The target was the F5/8 type C domain of hemocytin from Bombyx mori.

Target sequence: CSPDNYIDLVMGDEPLPDTAFSASSEFSEIFAPHNARLNRGPTNSGAGSWNPKVNNDKQYIQVELPRREPIYGVVLQGSPIFDQYVTSYEIMYGDDGNTFSTVDGPDGKPKIFRGPIDNTHPVKQMISPPIEAKVVRIRPLTWHDEISLRLEIIGC

Starting minibinder sequence: LKITTLEEARAVFPDQPPTKVKSGGTRTYTWRYGDYLFVVVVDDDDDDDDDDDDVEAIFLIPDRAVLRDRGEFLLQ

Predicted starting complex, target first:
Amino acid sequence: CSPDNYIDLVMGDEPLPDTAFSASSEFSEIFAPHNARLNRGPTNSGAGSWNPKVNNDKQYIQVELPRREPIYGVVLQGSPIFDQYVTSYEIMYGDDGNTFSTVDGPDGKPKIFRGPIDNTHPVKQMISPPIEAKVVRIRPLTWHDEISLRLEIIGC
Amino acid sequence: LKITTLEEARAVFPDQPPTKVKSGGTRTYTWRYGDYLFVVVVDDDDDDDDDDDDVEAIFLIPDRAVLRDRGEFLLQ
């Protein structure tokens, strides 16, 4: 797949339904995981990001795709309403939501991906080689102020 | 009481300046309101008078720092 042919798997031509998103926890309903859509702002019913119930490195958000896809990267963005964003994270993936592999670095340990440096600008991180997955999970490791994110998944 | 403009929102808190955050064509103003944050979202217009901006959304969000200090179940 050449870069000119990359597609958005979350907010592409047919955006994923809210039911595709889940998380370890949510701070409240207006911070539910389905709000975590790249470049979306707040609405009357949602703050426009996912925020977990507690801020620790045990939290995760995940997206279930309609089918197994080649995944070339992810894009993370911070909160549209607060100066909050995830600065580093791990990516996990699987097919059934029960068994997960971690995207590893060259040393065989989980790769630490760098996230945004502010709440506004999205940061894309490529996965090389690409993974094959139906379920993609983001696990924040470090953050500014609180865990808050919006995301997109790059396929082909 | 209905708040439809940024000027009306500011009038609720005459002695408290808000925290301002900007993202993707919106501006968000946050005031402390007891144990909550009062959050007002407006469209981000270049060179427009901020006080005349129409309110797009209002949230009343539990203040995590205050609730943590009180040992409330919402925070750890």
């Amino acid at each position: 797949c050449s870069p000119d042919n990359y597609i958005d798997l979350v907010m592409g031509d047919e955006p994923l339904p809210d039911t595709a998103f889940s998380a370890s926890s949510e701070f409240s309903e207006i911070f539910a995981p389905h709000n975590a859509r790249l470049n979306r702002g707040p609405t009357n019913s949602g703050a426009g990001s996912w925020n977990p119930k507690v801020n620790n490195d045990k939290q995760y958000i995940q997206v279930e795709l309609p089918r197994r896809e080649p995944i070339y990267g992810v894009v993370l963005q911070g909160s549209p309403i607060f100066d909050q964003y995830v600065t580093s994270y791990e990516i996990m993936y699987g097919d059934d939501g029960n068994t997960f592999s971690t995207v590893d670095g060259p040393d065989g340990k989980p790769k630490i991906f760098r996230g945004p440096i502010d709440n506004t600008h999205p940061v894309k991180q490529m996965i090389s080689p690409p993974i094959e997955a139906k379920v993609v999970r983001i696990r924040p490791l470090t953050w500014h102020d609180e865990i808050s994110l919006r995301l997109e998944i790059i396929g082909c | 009481l209905k708040i439809t403009t940024l000027e009306e929102a500011r009038a609720v808190f005459p002695d408290q300046p808000p925290t301002k955050v900007k993202s993707g064509g919106t501006r968000t103003y946050t005031w402390r309101y007891g144990d909550y944050l009062f959050v007002v979202v407006v469209d981000d217009d270049d060179d427009d008078d901020d006080d005349d901006d129409d309110v797009e959304a209002i949230f009343l969000i539990p203040d995590r720092a205050v609730l943590r200090d009180r040992g409330e179940f919402l925070l750890q």

All structures and binding effects described here were predicted by computation, and none was measured.

## Mutant 1: K22S and P62V

With K22S and P62V in the binder, computed binding fell far below that of the starting design, the first template. Binder K22 had made a backbone hydrogen bond to target T120, and P62 had rested against target F27. The mutant could not be placed reliably on the target, leaving the cause unclear.

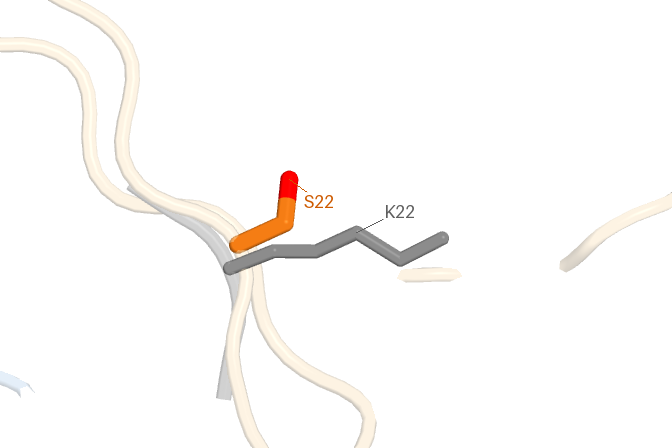
K22S, with the old binder laid onto the new pose; old side chains are gray, new ones orange and target residues, where drawn, blue. Here and below, any dashes link polar atoms that lie close in one sampled model; the text follows the consensus of the predictions, so the two can differ.

## Mutant 2: A57N and P62Q

A57N and P62Q, both in strand 4, sent computed binding sharply down. A57 had only grazed target T43 and N44, and no dependable complex emerged. Both mutants so far had removed the proline beside target F27, hinting that its rigid ring suited that aromatic surface.

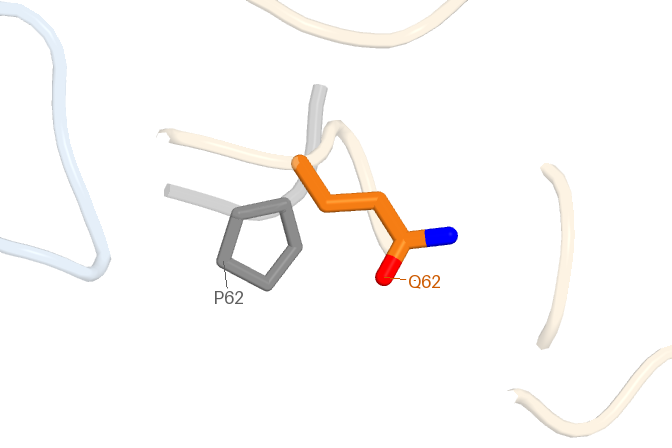
P62Q, with the old binder laid onto the new pose.

## Mutant 3: T28S, V41W and A57H

After T28S, V41W and A57H, computed binding went up slightly. H57 reached further than alanine, lying against target P42, T43 and N44 and hydrogen bonding to N44 and the P42 backbone. W41 kept valine's contact with target P42 and added I81, while S28 stayed against I81 and bonded to its backbone. Binder S23 lost its hydrogen bond to target R150, perhaps offsetting some of the gain. All three replacements entered the template.

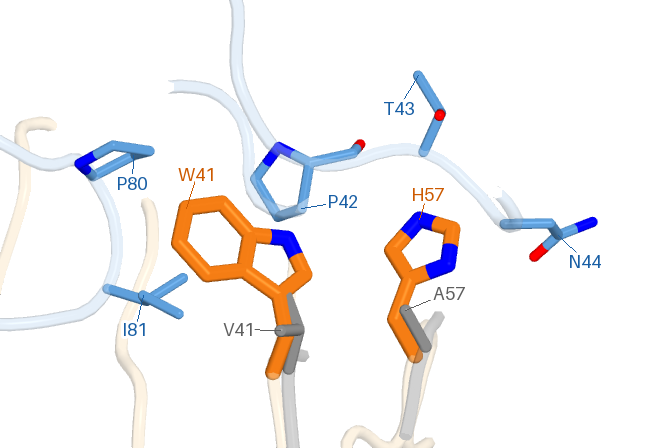
A57H and V41W with target P42, T43, N44, P80 and I81.

## Mutant 4: W41F and I61E

Pairing W41F with I61E lowered computed binding greatly and left no trustworthy pose. W41 had touched target P42 and I81, while I61 had sat among target I30, F31 and F82. Burying a carboxylate in that hydrophobic patch was probably costly, although W41F was not tested separately.

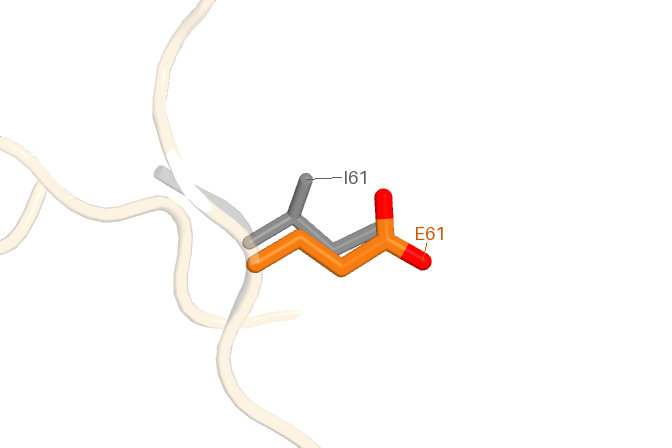
I61E, with the old binder superimposed on the new pose.

## Mutant 5: K22H and R64H

K22H and R64H brought a steep drop in computed binding. In the template, K22 bonded through its backbone to target T120, and R64 in helix 2 touched target F27, formed a salt bridge with E146 and bonded to the backbones of P52 and K53. Histidine is shorter and mostly neutral, but without a reliable complex neither replacement could be blamed.

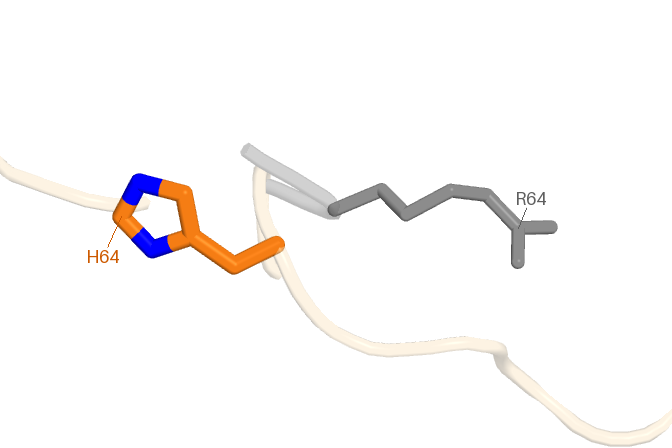
R64H, with the old binder laid onto the new pose.

## Mutant 6: S23T and G24H

With S23T and G24H, computed binding went far down, and the binder's placement became uncertain. S23 had leaned on target P80, and G24, in the loop after strand 1, had brushed target T120. Added bulk or the loss of glycine's flexibility may have disturbed this corner.

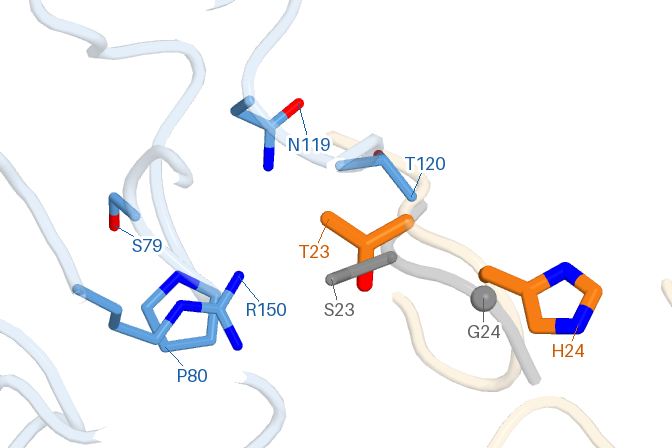
S23T and G24H with target S79, P80, N119, T120 and R150.

## Mutant 7: V21T and I61M

V21T and I61M cut computed binding heavily. V21 had covered target I81 and F82, and I61 had met F82 along with I30 and F31. No convincing pose was found, but a polar hydroxyl and a more flexible chain could each have fitted this hydrophobic surface less well.

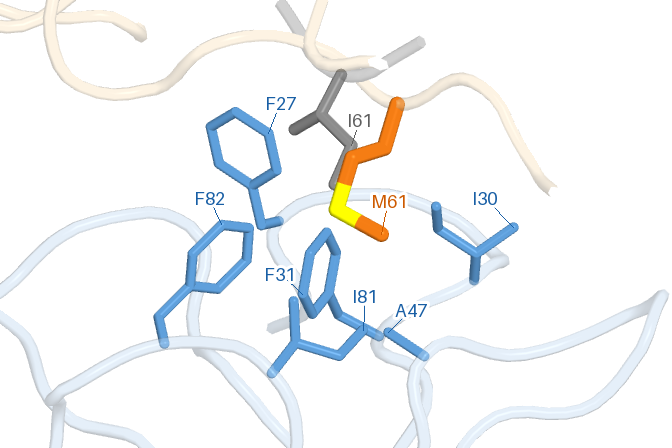
I61M with target F27, I30, F31, A47, I81 and F82.

## Mutant 8: S23Y and W41I

When S23Y was combined with W41I, computed binding went down. Y23 spread beyond target P80 to N39, Q77, T120 and R150, hydrogen bonding to Q77, R150 and the N39 backbone. I41 retained target P42 and I81, but binder H57 lost its bond to the P42 backbone. The largely richer contacts did not explain the decline.

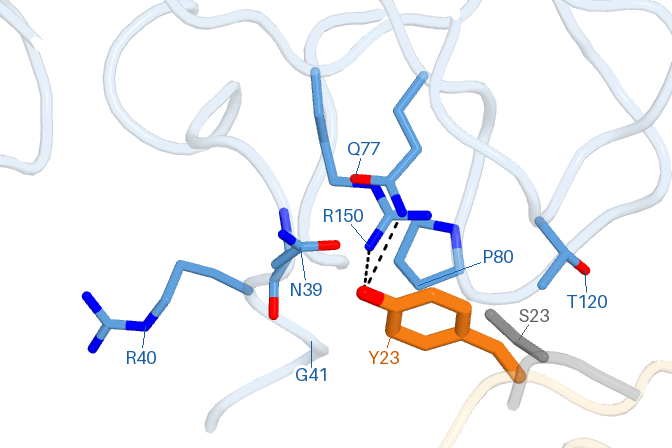
S23Y with target N39, Q77, P80, T120 and R150.

## Mutant 9: S23D and F59Y

S23D and F59Y raised computed binding, and both joined the template. D23 stayed against target P80 while adding a hydrogen bond to T120 and a salt bridge with R150, a natural partner for a carboxylate. Y59 kept target I30, P42 and G46, gave up A47 and bonded to the T43 and G46 backbones. The backbone bond of binder K22 moved from target T120 to N119. Either replacement could have supplied the gain.

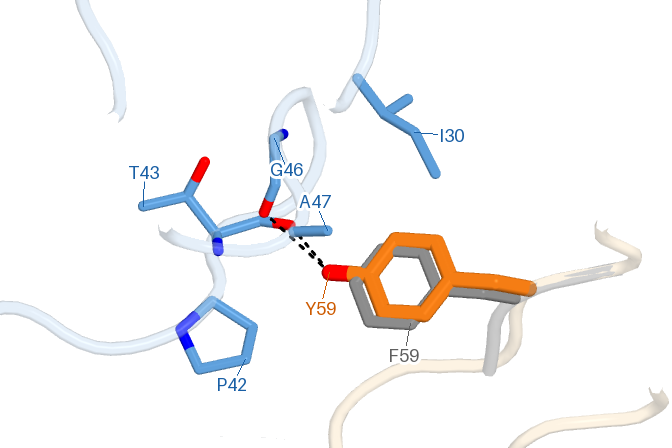
F59Y with target I30, P42, T43, G46 and A47.

## Mutant 10: Y59H and R64V

Following Y59H and R64V, computed binding plunged and no credible complex remained. Histidine offered less hydrophobic surface than tyrosine for target I30 and P42, and valine could not pair with target E146. Their separate effects were unknown.

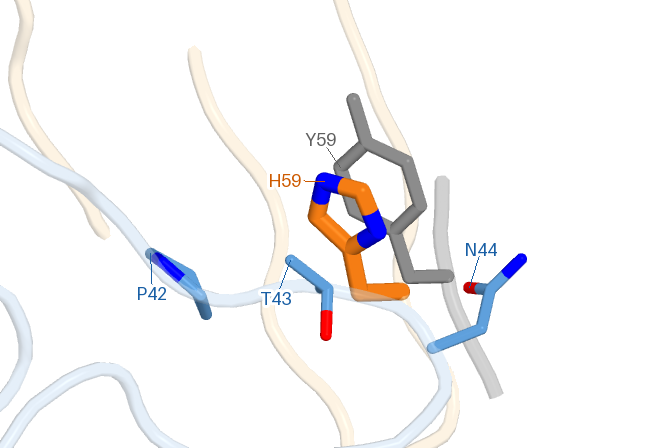
Y59H with target P42, T43 and N44, the old binder laid onto the new pose.

## Mutant 11: Y59F and P62S

Y59F with P62S moved computed binding down. F59 exchanged tyrosine's hydrogen bonds for contact with target A47, and S62 scarcely reached target F27. Binder H57 gained a bond to the target T43 backbone, but I61 left target I30, and R64 lost target E146 and approached the like-charged K53. Removing proline may have loosened this end of strand 4.

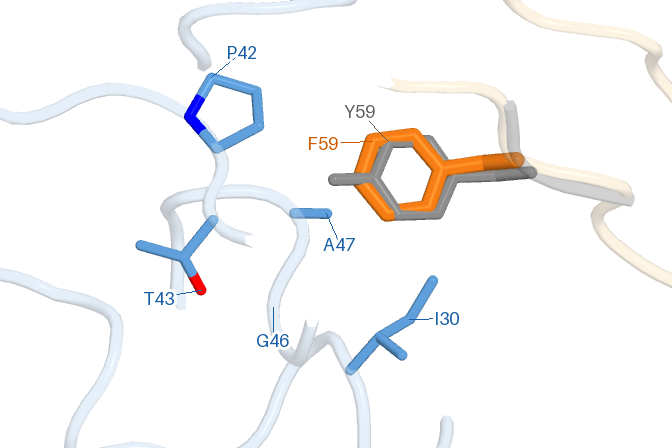
Y59F with target I30, P42, T43, G46 and A47.

## Mutant 12: V39M, W41M and H57Q

Together, V39M, W41M and H57Q drove computed binding far down. M39 added target I81 to its F82 contact and M41 kept target P42, but Q57 touched only T43, losing histidine's hold on P42 and N44. Despite new contacts elsewhere, binder K22 lost its bond to target N119, and S28 and Y59 lost packing against target I81 and I30, respectively. The fit may have shifted across several strands.

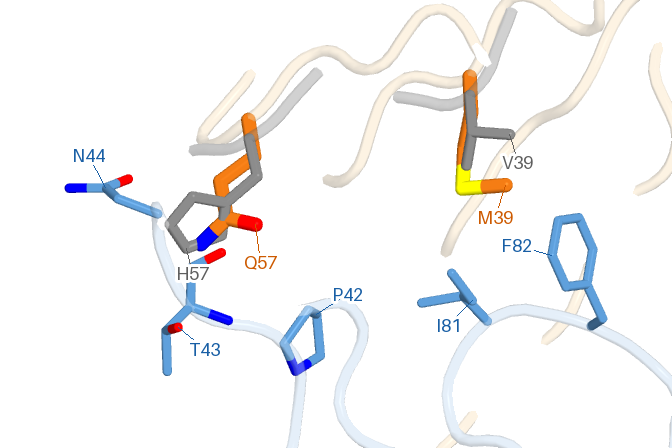
H57Q and V39M with target P42, T43, N44, I81 and F82.

## Mutant 13: K22N and D23M

K22N and D23M produced a large fall in computed binding, with no reliable pose. Methionine could not reproduce aspartate's salt bridge with target R150, a plausible cause. K22 had bonded to target N119 through its backbone, so the role of its side chain was less clear.

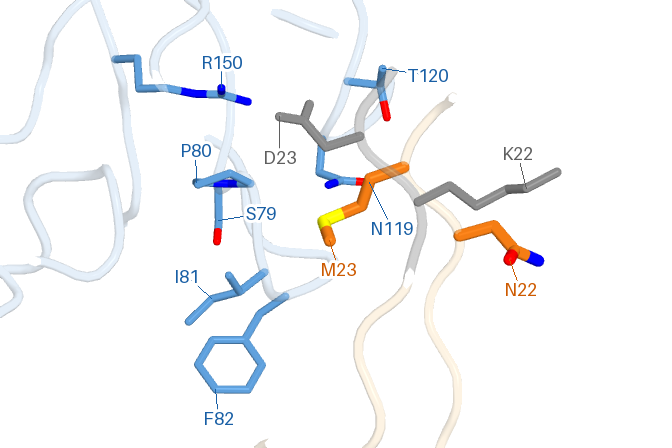
D23M and K22N with target P80, I81, N119, T120 and R150.

## Mutant 14: W41V and Y59F

W41V and Y59F restored two starting residues, and computed binding went up. V41 touched target P42 as tryptophan had. F59 regained target A47 while giving up the bonds to the T43 and G46 backbones, and binder S28 lost its bond to target I81. The contacts did not readily explain the rise, though those hydrogen bonds appeared dispensable. This mutant became the template.

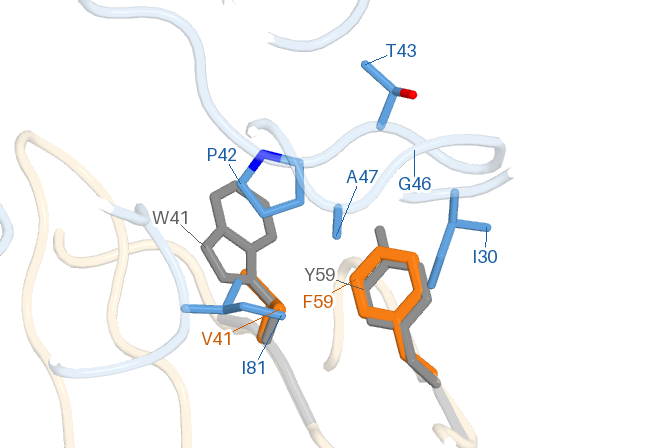
Y59F and W41V with target I30, P42, T43, G46, A47 and I81.

## Mutant 15: E56H, I61F and R64K

With E56H, I61F and R64K, computed binding dropped sharply. Position 56 only skimmed target N44 before and after. K64 stayed against target F27 and E146 without arginine's polar bonds, while binder R68 took up a salt bridge with E146. F61 added target I81, but binder V39, H57 and F59 lost packing against target I81, N44 and I30, respectively, suggesting that the larger ring crowded its neighbours.

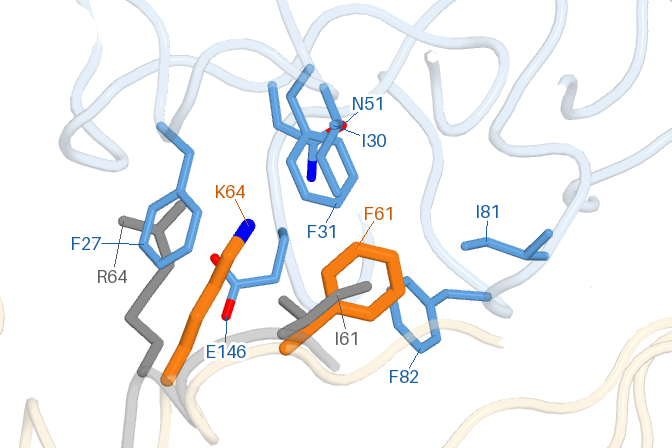
I61F and R64K with target F27, I30, F31, I81, F82 and E146.

## Mutant 16: H57N and R64P

H57N and R64P left computed binding essentially unchanged, and the template was kept. N57 preserved the contact with target P42 and the hydrogen bond to N44. P64 touched target F27 and E146 but lost arginine's salt bridge and hydrogen bonds. New links may have compensated: binder R68 paired with target E146, and G24 and S28 bonded to target T120 and I81, respectively.

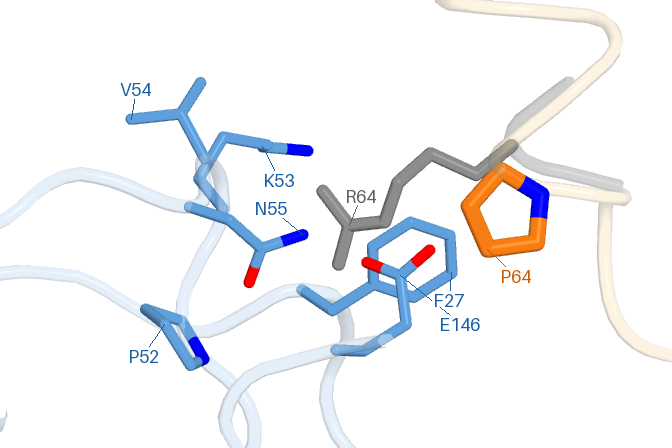
R64P with target F27, P52, K53, V54, N55 and E146.

## Mutant 17: V21Y and V41W

V21Y and V41W took computed binding a long way down. Y21 touched target F82 and D83 but no longer I81, and W41 added nothing to valine's contact with target P42. Hydrogen bonds gained by binder G24, S28 and H57 did not rescue the mutant. Tyrosine may have been too large for valine's place, though tryptophan could also have contributed.

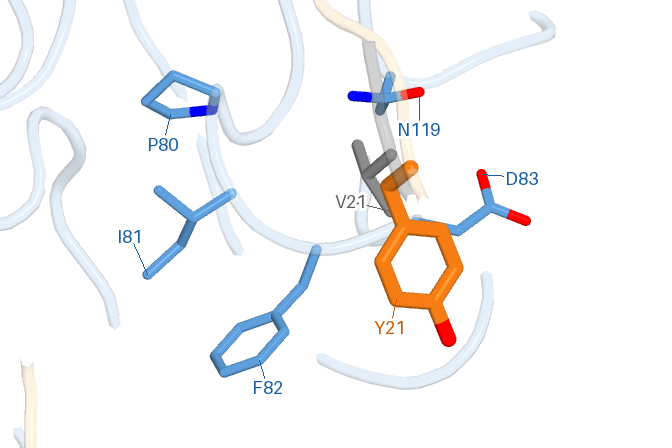
V21Y with target P80, I81, F82, D83 and N119.

## The design and the target's preferences

Mutant 14 was the best design, with computed binding far above the start. It carried S23D, T28S and A57H.

Final sequence: LKITTLEEARAVFPDQPPTKVKDGGTRSYTWRYGDYLFVVVVDDDDDDDDDDDDVEHIFLIPDRAVLRDRGEFLLQ

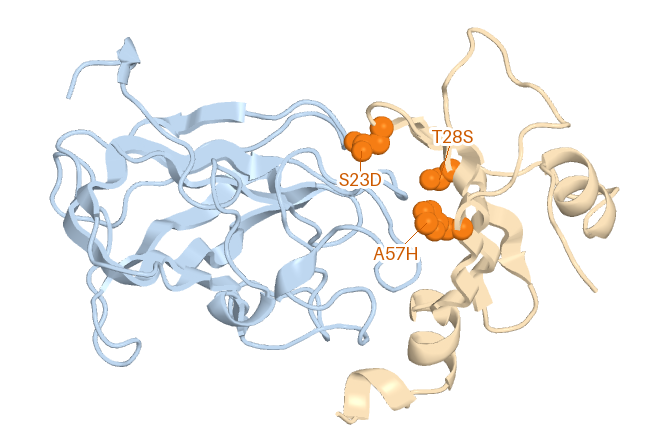
The final complex, with the target pale blue, the binder pale orange and side chains that differ from the start as orange spheres.

Since replacements always came in groups, preferences at single positions remained inferences. The predictions favored a compact hydrophobic face on the binder: V21, L37 and V39 over the target's I81 and F82 patch, V41 on P42, F59 against I30, P42, G46 and A47, I61 among I30, F31 and F82, and P62 on F27.

Around that face, they favored aspartate at binder position 23 for target R150 and T120, a small residue such as serine at 28 beside target I81, and histidine, or possibly asparagine, at 57 to bond with target N44. Binder R64 paired with target E146, although proline was tolerated alongside H57N when R68 supplied that salt bridge.

The predictions disfavored mutants that put a charged, flexible or aromatic side chain at 61, put a polar or bulky one at 21, or replaced K22, G24 or P62. Extra contacts and hydrogen bonds alone did not reliably raise computed binding.